Target: small ribosomal subunit protein bS6 from Actinomycetota, MRNYELVVIFDPTLEEEALEKELSKITSLIEKEKCIVSNVDKWGIRRLAYPIKKQESGYYVVIYFEGNKDIISELDRINKINDKILRHLIVKSDES

Starting nanobody, numbered sequentially along its chain: QVQLVESGGGSVQAGGSLRLSCAASGYTSSIRQFGWFRQAPGKEREGVAALWILLDLIYYADSVKGRFTVSLDNAKNTVYLQMNSLKPEDTALYYCAASSRFYPIERMPSGISYWGQGTQVTVSA

In silico complex, binder last:
């Protein structure tokens, strides 16, 4: 398993309860696949450099996890079809 | 590891311009973001500008918006801070910072992996 960072940019109009529900879906999927969520870092609302889906801002969350190629593919698939997510990005973390 | 070396500081009259450079060396492929911080005597170090690689996200403190521009030259692993319309209150020791994780600039130093030694900027009235 390797360390990854998942950046998720949510629709900024989500209520906190809806946001937590969406986050729980992501973290539960990671854990169900026997991967490890290391940290969930909520950055909050940030202004976008250009509009995405007509939003001028987004709610940024960075999820740190240990996983494999299978969970990466599944996260990419699920986040692409989620209409509450403006954009996502998964990158490998470097380890010392 | 990563080393950061700032240059370009100096003295200038109000209304003038300076361009700071921060050359990164070592394992630079691990860097997720660069930031510029400053510290005036007797004040806390404050974030001035930040650039998050891959996120299309740039931050400026309100006090410098419209006057300062941060940019990155990937070929040289060098981040720049173009400072225009300088004011005496911009006088400070300016630091380059880098992190190997995505880190919001308002969370001061505990999440920042690497710091430069700083370069002095002095703006006279």
């Amino acid at each position: 398993m390797r360390n990854y960072e998942l950046v998720v940019i949510f629709d900024p109009t989500l209520e906190e309860e809806a946001l937590e529900k969406e986050l729980s879906k992501i973290t539960s999927l990671i854990e169900k696949e026997k991967c490890i969520v290391s940290n969930v870092d909520k950055w909050g609302i940030r202004r976008l450099a250009y509009p995405i889906k007509k939003q001028e801002s987004g709610y940024y969350v960075v999820i740190y996890f240990e996983g494999n190629k299978d969970i990466i593919s599944e996260l990419d698939r699920i986040n692409k079809i989620n209409d509450k997510i403006l954009r996502h990005l998964i990158v490998k973390s470097d380890e010392s | 590891q990563v080393q950061l070396v700032e240059s370009g500081g100096g003295s200038v009259q109000a209304g003038g311009s300076l361009r700071l450079s921060c050359a990164a060396s070592g394992y630079t492929s691990s860097i997720r973001q660069f930031g510029w911080f400053r510290q005036a005597p007797g004040k806390e170090r404050e974030g001035v500008a930040a650039l998050w690689i891959l996120l299309d996200l740039i931050y400026y403190a309100d006090s410098v918006k419209g006057r300062f521009t941060v940019s990155l030259d990937n070929a040289k692993n060098t981040v720049y801070l173009q400072m225009n319309s300088l004011k005496p209150e911009d006088t400070a020791l300016y630091y380059c910072a880098a992190s190997s994780r995505f880190y919001p600039i308002e969370r001061m130093p505990s999440g920042i992996s690497y710091w430069g030694q700083g370069t002095q900027v002095t703006v006279s009235a």

All structures and effects described here came from computational predictions assessed at the binding interface, not from measurements.

## Mutant 1: Leu54 and Pro104

The binder received valine in place of both Leu54 and Pro104. Leu54, in CDR2, had rested against target Leu89 and hydrogen-bonded through its backbone to target Arg87, while Pro104, in CDR3, lay against target Trp43. Our calculations indicated that the pair disfavored complex formation. No reliable binding pose emerged. The shorter valine may have fallen short of Leu89, but neither mutation was tested alone.

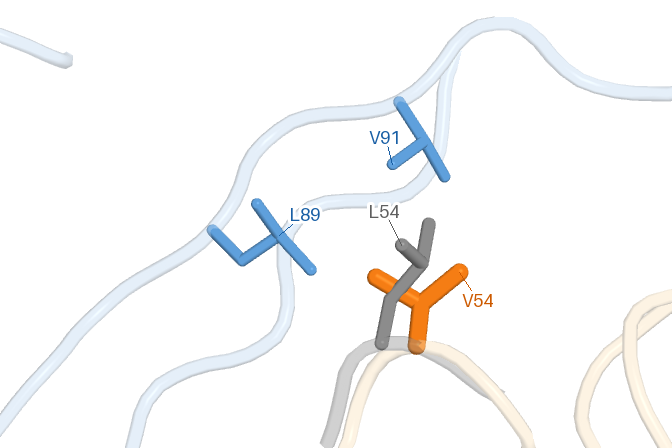
Valine in place of Leu54 near target Leu89 and Val91, with the old side chain gray, the new one orange and the target blue. Only one of the repeated predictions is pictured each time, with dashes for its possible hydrogen bonds; only those that persist from model to model count as bonds in the text.

## Mutant 2: Arg32 and Leu57

Lysine went in place of Arg32 in CDR1, which had hydrogen-bonded to the backbone of target Lys92. Phenylalanine went in place of Leu57 in CDR2, which had nestled against target Trp43, Arg46 and Tyr60. The best design so far was predicted to remain the better binder. The mutant could not be placed with confidence. Either lysine's shorter reach or phenylalanine's bulk could have been responsible.

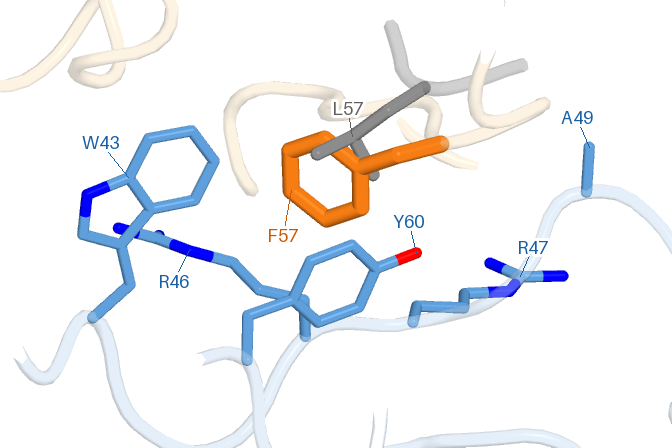
Phenylalanine in place of Leu57, with target Trp43, Arg46 and Tyr60.

## Mutant 3: Tyr27

This mutant carried aspartate in place of Tyr27, a CDR1 residue without lasting target contact. Following the mutation, the binder was expected to hold the target about as tightly as before. Aspartate made no stable contact either, which probably explained the indifference. Tyr27 was kept.

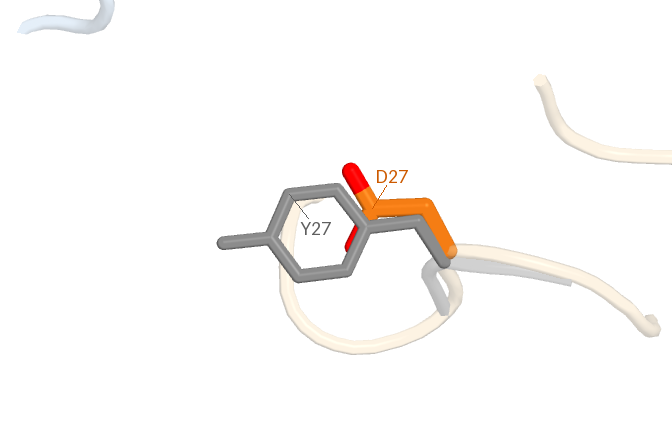
Aspartate in place of Tyr27, with the old binder overlaid on the new pose and no target residue near enough to draw.

## Mutant 4: Leu55

Glutamate was put in place of Leu55, which had packed from CDR2 against target Val7 and Tyr60. Owing to this mutation, the modelled complex weakened. It had no dependable pose, probably because a carboxylate pressed against a hydrophobic surface loses its water without gaining a partner.

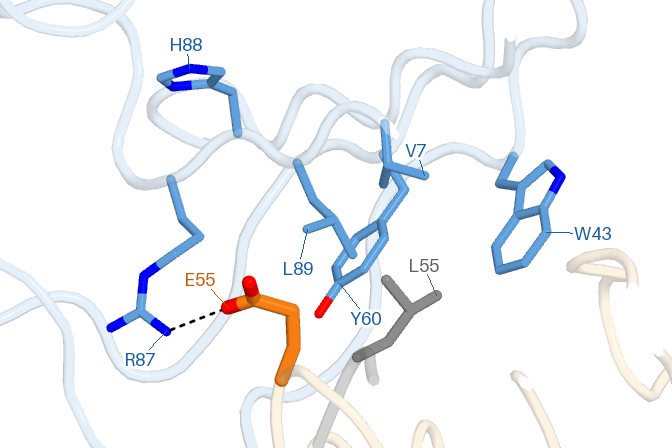
Glutamate in place of Leu55, with target Val7, Trp43 and Tyr60.

## Mutant 5: Ile112

Asparagine went in place of Ile112, a CDR3 residue that made no consistent contact with the target. Our calculations indicated that this strongly favored complex formation, and the mutant became the best design so far. Asn112 also stayed clear of the target, so contacts did not explain the gain. An indirect effect on the loop's shape was one possibility.

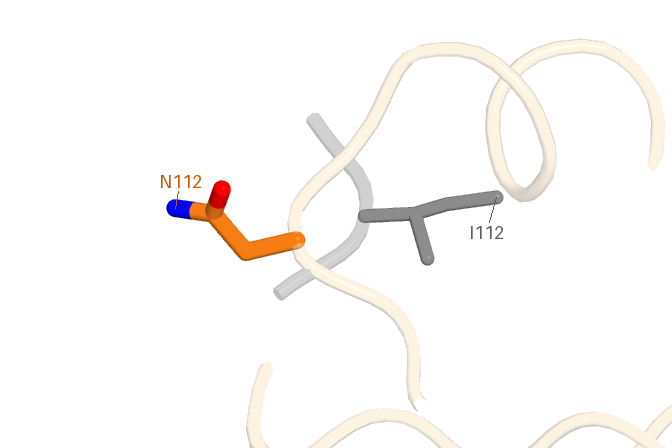
Asparagine in place of Ile112, with no target residue near enough to draw.

## Mutant 6: Arg101, Tyr103 and Pro104

CDR3 received histidine in place of Arg101, leucine in place of Tyr103 and threonine in place of Pro104. Arg101 had leaned on target Tyr64, Tyr103 had grazed target Trp43, and Pro104 had packed against that same tryptophan. The best design so far was predicted to be outperformed, and all three mutations were carried forward.

His101 lay against target Glu5 and hydrogen-bonded to it, Leu103 brushed target Trp43 and Tyr64, and Thr104 stayed on Trp43. Binder Phe102 gained a backbone hydrogen bond to Glu5 and packing on target Val62, while binder Arg32 settled against target Val91. The binder lost backbone hydrogen bonds from Leu55 to target Tyr60 and from Asp56 to target Ala49, along with the salt bridge from Glu106 to target Arg46. Better seating of CDR3 on the target's strands apparently outweighed these losses, though no single mutation could be credited.

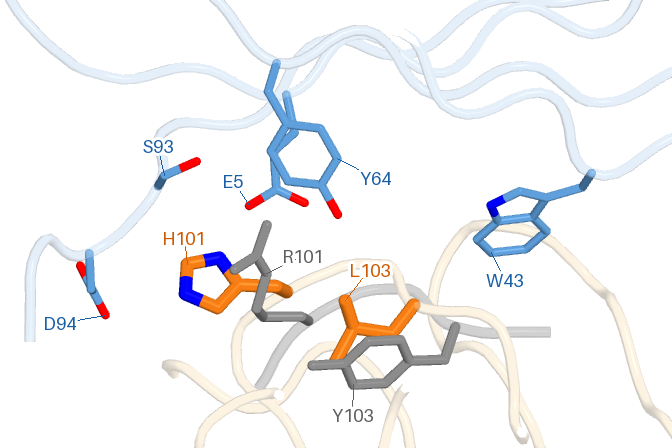
Histidine in place of Arg101 and leucine in place of Tyr103, with target Glu5, Trp43 and Tyr64.

## Mutant 7: His101 and Thr104

Arginine went in place of His101, the partner of target Glu5, and methionine in place of Thr104, which lay on target Trp43. Following these mutations, the binder was predicted to bind less tightly. Met104 still touched Trp43, and Arg101 packed on target Glu5 and Tyr64, but the hydrogen bond from position 101 was gone. Histidine's geometry may have suited Glu5 better than arginine's charge did, although methionine could also have contributed.

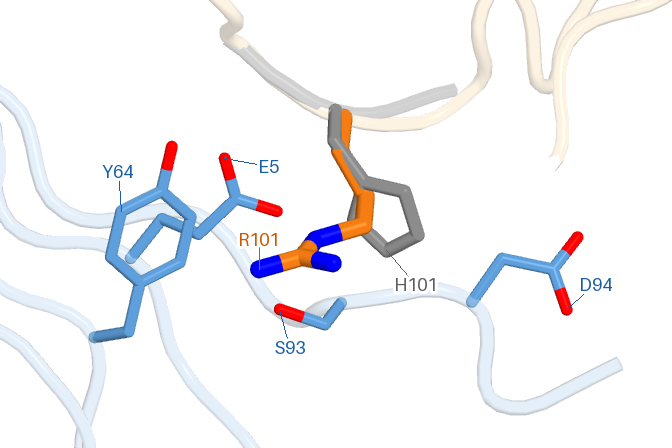
Arginine in place of His101, with target Glu5 and Tyr64.

## Mutant 8: Phe102

The binder received tyrosine in place of Phe102. This CDR3 ring had sat among target Val7, Trp43, Val62, Leu89 and Val91, with its backbone hydrogen-bonded to target Glu5 and Tyr64. Owing to the mutation, the computed complex weakened greatly. Tyrosine kept the backbone bonds but lost Val62 and Leu89, and binder Leu55 slipped off Trp43. The hydrophobic patch seemed to have neither room nor a partner for a hydroxyl group.

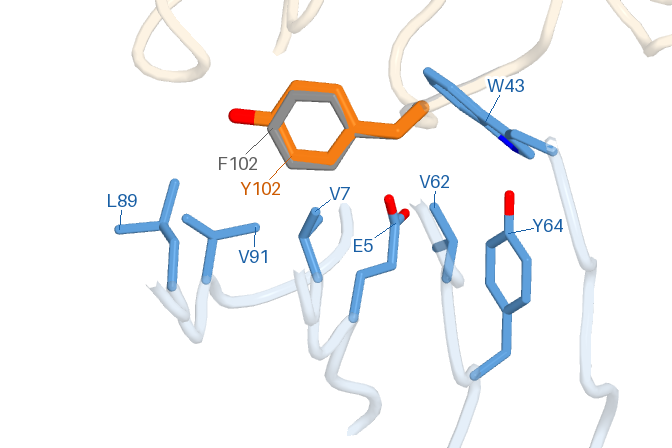
Tyrosine in place of Phe102, with target Val7, Trp43, Val62, Leu89 and Val91.

## Mutant 9: Asp56

Glycine went in place of Asp56 in CDR2. The aspartate had formed a salt bridge with target Arg87, and had both packed against and hydrogen-bonded to target Tyr50. Our calculations indicated that the mutation strongly disfavored complex formation. Only a bond between the glycine's backbone and that of target Ala49 took their place. Losing the carboxylate, and perhaps loosening the loop, was the likely cost.

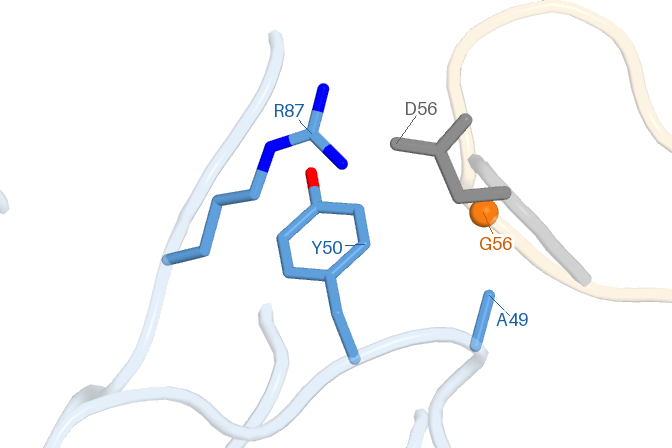
Glycine in place of Asp56, with target Ala49, Tyr50 and Arg87.

## Mutant 10: Trp52, Ile58 and Arg107

This mutant had tyrosine in place of Trp52, threonine in place of Ile58 and glycine in place of Arg107. In CDR2, Trp52 had rested on target Trp43 and Ile58 had no regular contact, while Arg107 in CDR3 had formed a salt bridge with target Asp41. The best design so far was predicted to be roughly matched, and it was retained. Tyr52 still met Trp43, whereas Thr58 and Gly107 made no lasting contact. The salt bridge thus appeared dispensable, unless the other mutations offset its loss.

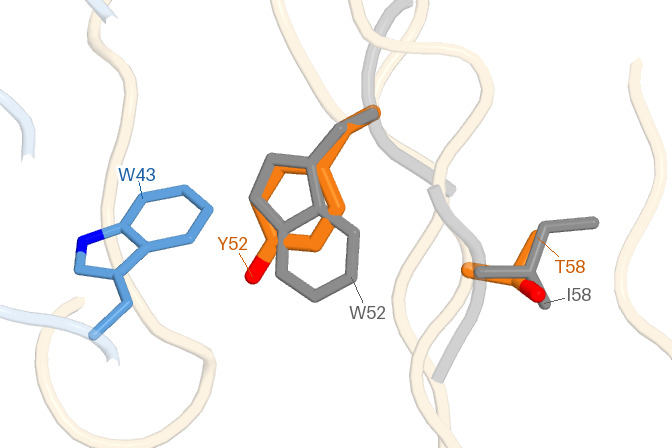
Tyrosine in place of Trp52 and threonine in place of Ile58, with target Trp43.

## Mutant 11: Trp52 and Ser100

Tyrosine in place of Trp52, the neighbor of target Trp43, was combined with proline in place of Ser100, a CDR3 residue that skimmed target Glu5. Following these mutations, predicted binding was about as tight as before. Each new residue reproduced the old one's contact, which probably accounted for the result. Neither was adopted here.

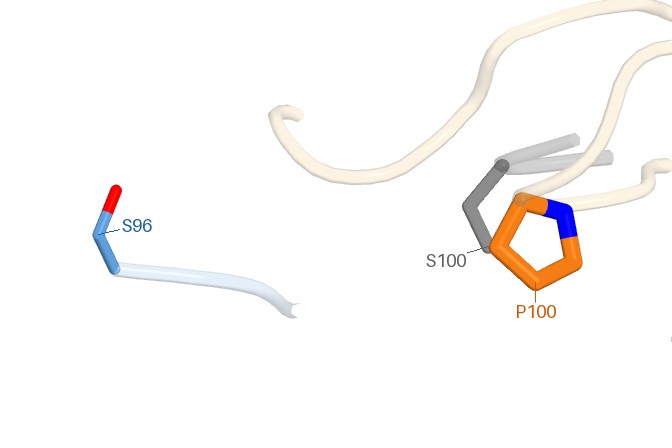
Proline in place of Ser100, with target Ser96.

## Mutant 12: Trp52, Ser100 and Phe102

The binder received tyrosine in place of Trp52, asparagine in place of Ser100 and glutamine in place of Phe102. The old residues had respectively lain on target Trp43, brushed target Glu5 and filled the hydrophobic patch. Owing to these mutations, the modelled complex weakened sharply. No trustworthy pose remained. Since Tyr52 had been tolerated, suspicion fell mainly on the polar glutamine, though Asn100 could not be excluded.

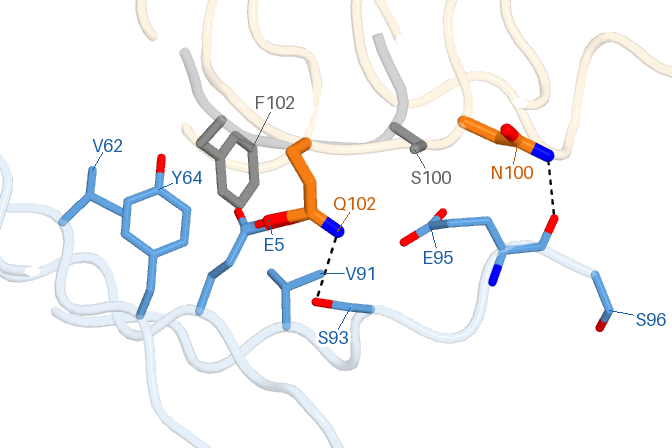
Glutamine in place of Phe102 and asparagine in place of Ser100, with target Glu5, Val62, Tyr64 and Val91.

## Mutant 13: Phe102

Serine alone went in place of Phe102, whose ring had reached target Val7, Trp43, Val62, Leu89 and Val91. Our calculations indicated that this heavily disfavored complex formation. The binder's position became uncertain. Serine could in principle make the same backbone bonds, so the missing hydrophobic ring was the likely cause.

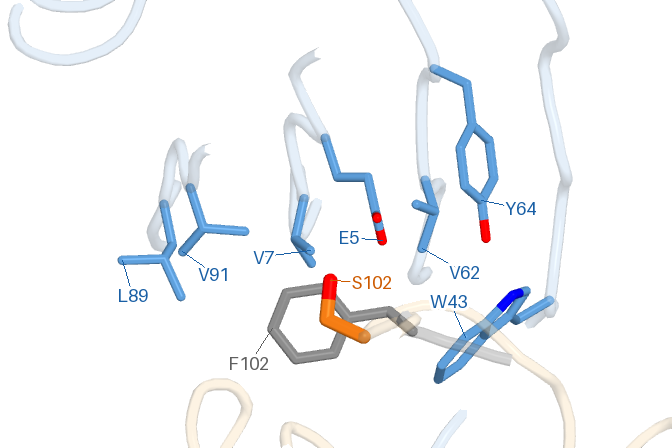
Serine in place of Phe102, overlaid on the earlier design's pose, with target Val7, Trp43, Val62, Leu89 and Val91.

## Mutant 14: Tyr27 and Phe102

Glutamate went in place of Tyr27, which by now rested on target Asp94, and arginine in place of Phe102 in the hydrophobic patch. The best design so far was predicted to remain much the better binder. The mutant found no convincing pose. Burying arginine's charge was probably costly, and Glu27 may also have repelled Asp94.

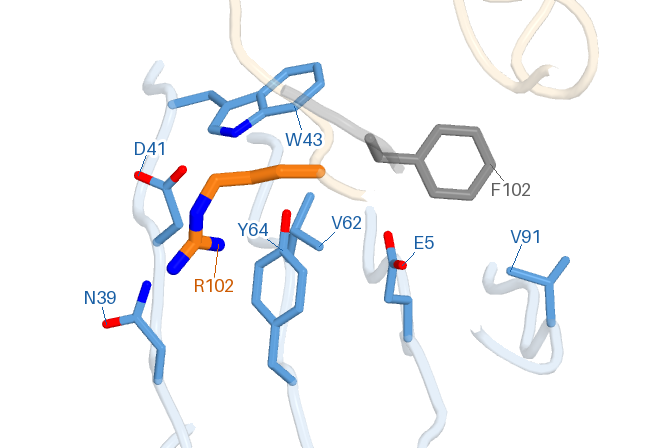
Arginine in place of Phe102, overlaid on the earlier design's pose, with target Glu5, Asp41, Trp43 and Val62.

## Mutant 15: Trp52

This mutant carried phenylalanine in place of Trp52, which had packed against target Trp43. Following the mutation, the binder was expected to bind far less tightly. Phe52 still touched Trp43, but binder Phe102 lost target Leu89. Because tyrosine had been tolerated, position 52 may have needed a longer ring system or one with a polar group, though the contacts did not settle this.

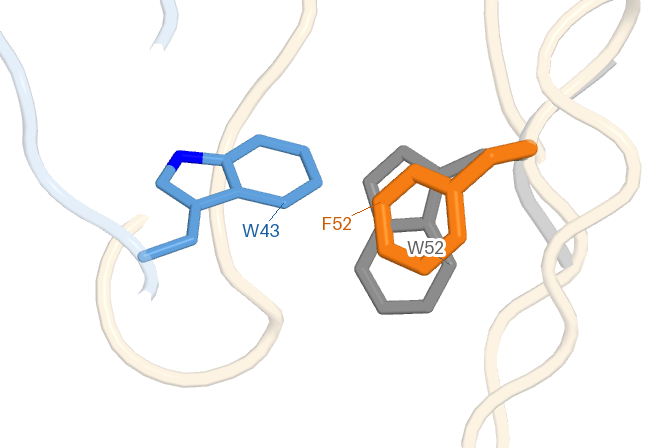
Phenylalanine in place of Trp52, with target Trp43.

## Mutant 16: Gln33 and Ser100

Threonine went in place of Gln33, a CDR1 residue without persistent target contact, and proline in place of Ser100, which had grazed target Glu5. Owing to this pair, the computed complex strengthened, and the mutant became the best design so far. Thr33 remained off the target, and Pro100 lightly touched target Glu5 and Asp94. Such faint contacts explained little. Proline may have stiffened CDR3, but it had brought no gain alongside Tyr52, so Thr33 or the combination may have mattered.

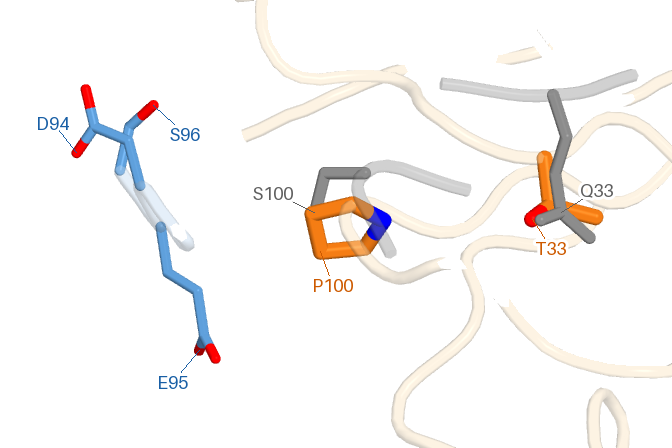
Proline in place of Ser100 and threonine in place of Gln33, with target Asp94, Glu95 and Ser96.

## Mutant 17: Trp52

Tyrosine in place of Trp52, which still lay against target Trp43, was now tested alone. Our calculations indicated that it was essentially neutral toward complex formation. Tyr52 preserved the packing, suggesting that either ring could serve. Trp52 was kept.

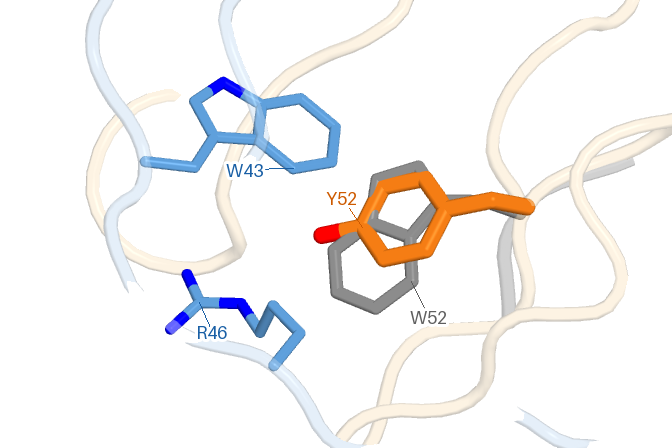
Tyrosine in place of Trp52, with target Trp43 and Arg46.

## Mutant 18: Arg32, Trp52 and Tyr114

The binder received valine in place of Arg32, methionine in place of Trp52 and glutamine in place of Tyr114. Arg32 had lain along target Val91 and bonded to the backbone of target Lys92, Trp52 had met target Trp43, and Tyr114 in CDR3 had brushed target Ser96. The best design so far was predicted to stay far ahead as a binder. The mutant lacked a reliable pose. Valine could not supply arginine's hydrogen bond and methionine had no ring to offer, but their effects could not be separated.

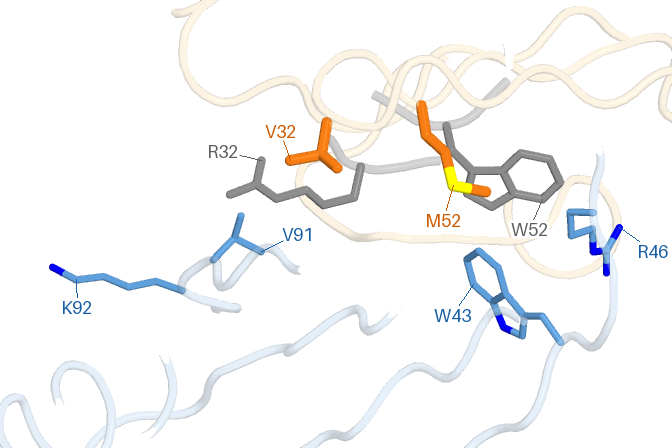
Methionine in place of Trp52 and valine in place of Arg32, with target Trp43, Arg46, Val91 and Lys92.

## What the predictions favored

Mutant 16 was the best design overall, with a confidently modelled interface and much better predicted binding than the starting nanobody. It carried Thr33, Pro100, His101, Leu103, Thr104 and Asn112.

Final sequence: QVQLVESGGGSVQAGGSLRLSCAASGYTSSIRTFGWFRQAPGKEREGVAALWILLDLIYYADSVKGRFTVSLDNAKNTVYLQMNSLKPEDTALYYCAASPHFLTIERMPSGNSYWGQGTQVTVSA

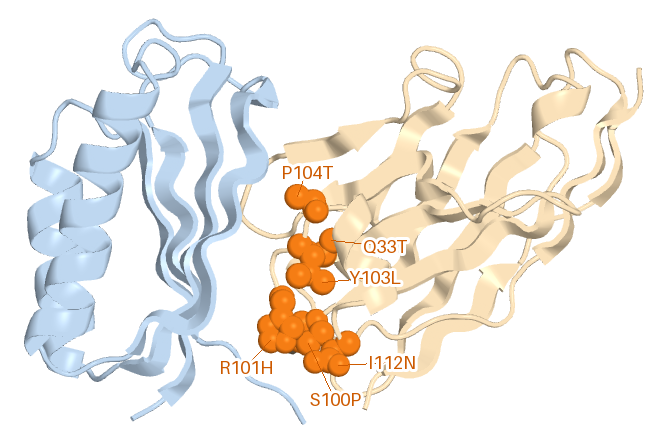
The final complex, with the target pale blue, the binder pale orange and side chains that differ from the start as orange spheres.

Above all, the predictions favored phenylalanine at binder position 102, covering target Val7, Trp43, Val62, Leu89 and Val91 while its backbone bonded to target Glu5 and Tyr64. Binder leucines at 54, 55 and 57 extended this hydrophobic cover, and tryptophan or tyrosine at 52 joined binder Thr104 against target Trp43.

Around that core, the favored design used polar partners: binder His101 for target Glu5 and Glu95, binder Arg32 for the backbone of target Lys92, and binder Tyr27 for target Asp94. Binder Asp56 was much preferred to glycine, although its contacts did not persist in the final model, while the salt bridge from binder Arg107 to target Asp41 seemed optional. Asparagine was strongly favored over isoleucine at 112 despite not touching the target.

The predictions argued against polar or charged side chains at binder position 102, even tyrosine, and against glutamate at 55, glycine at 56 and phenylalanine at 52.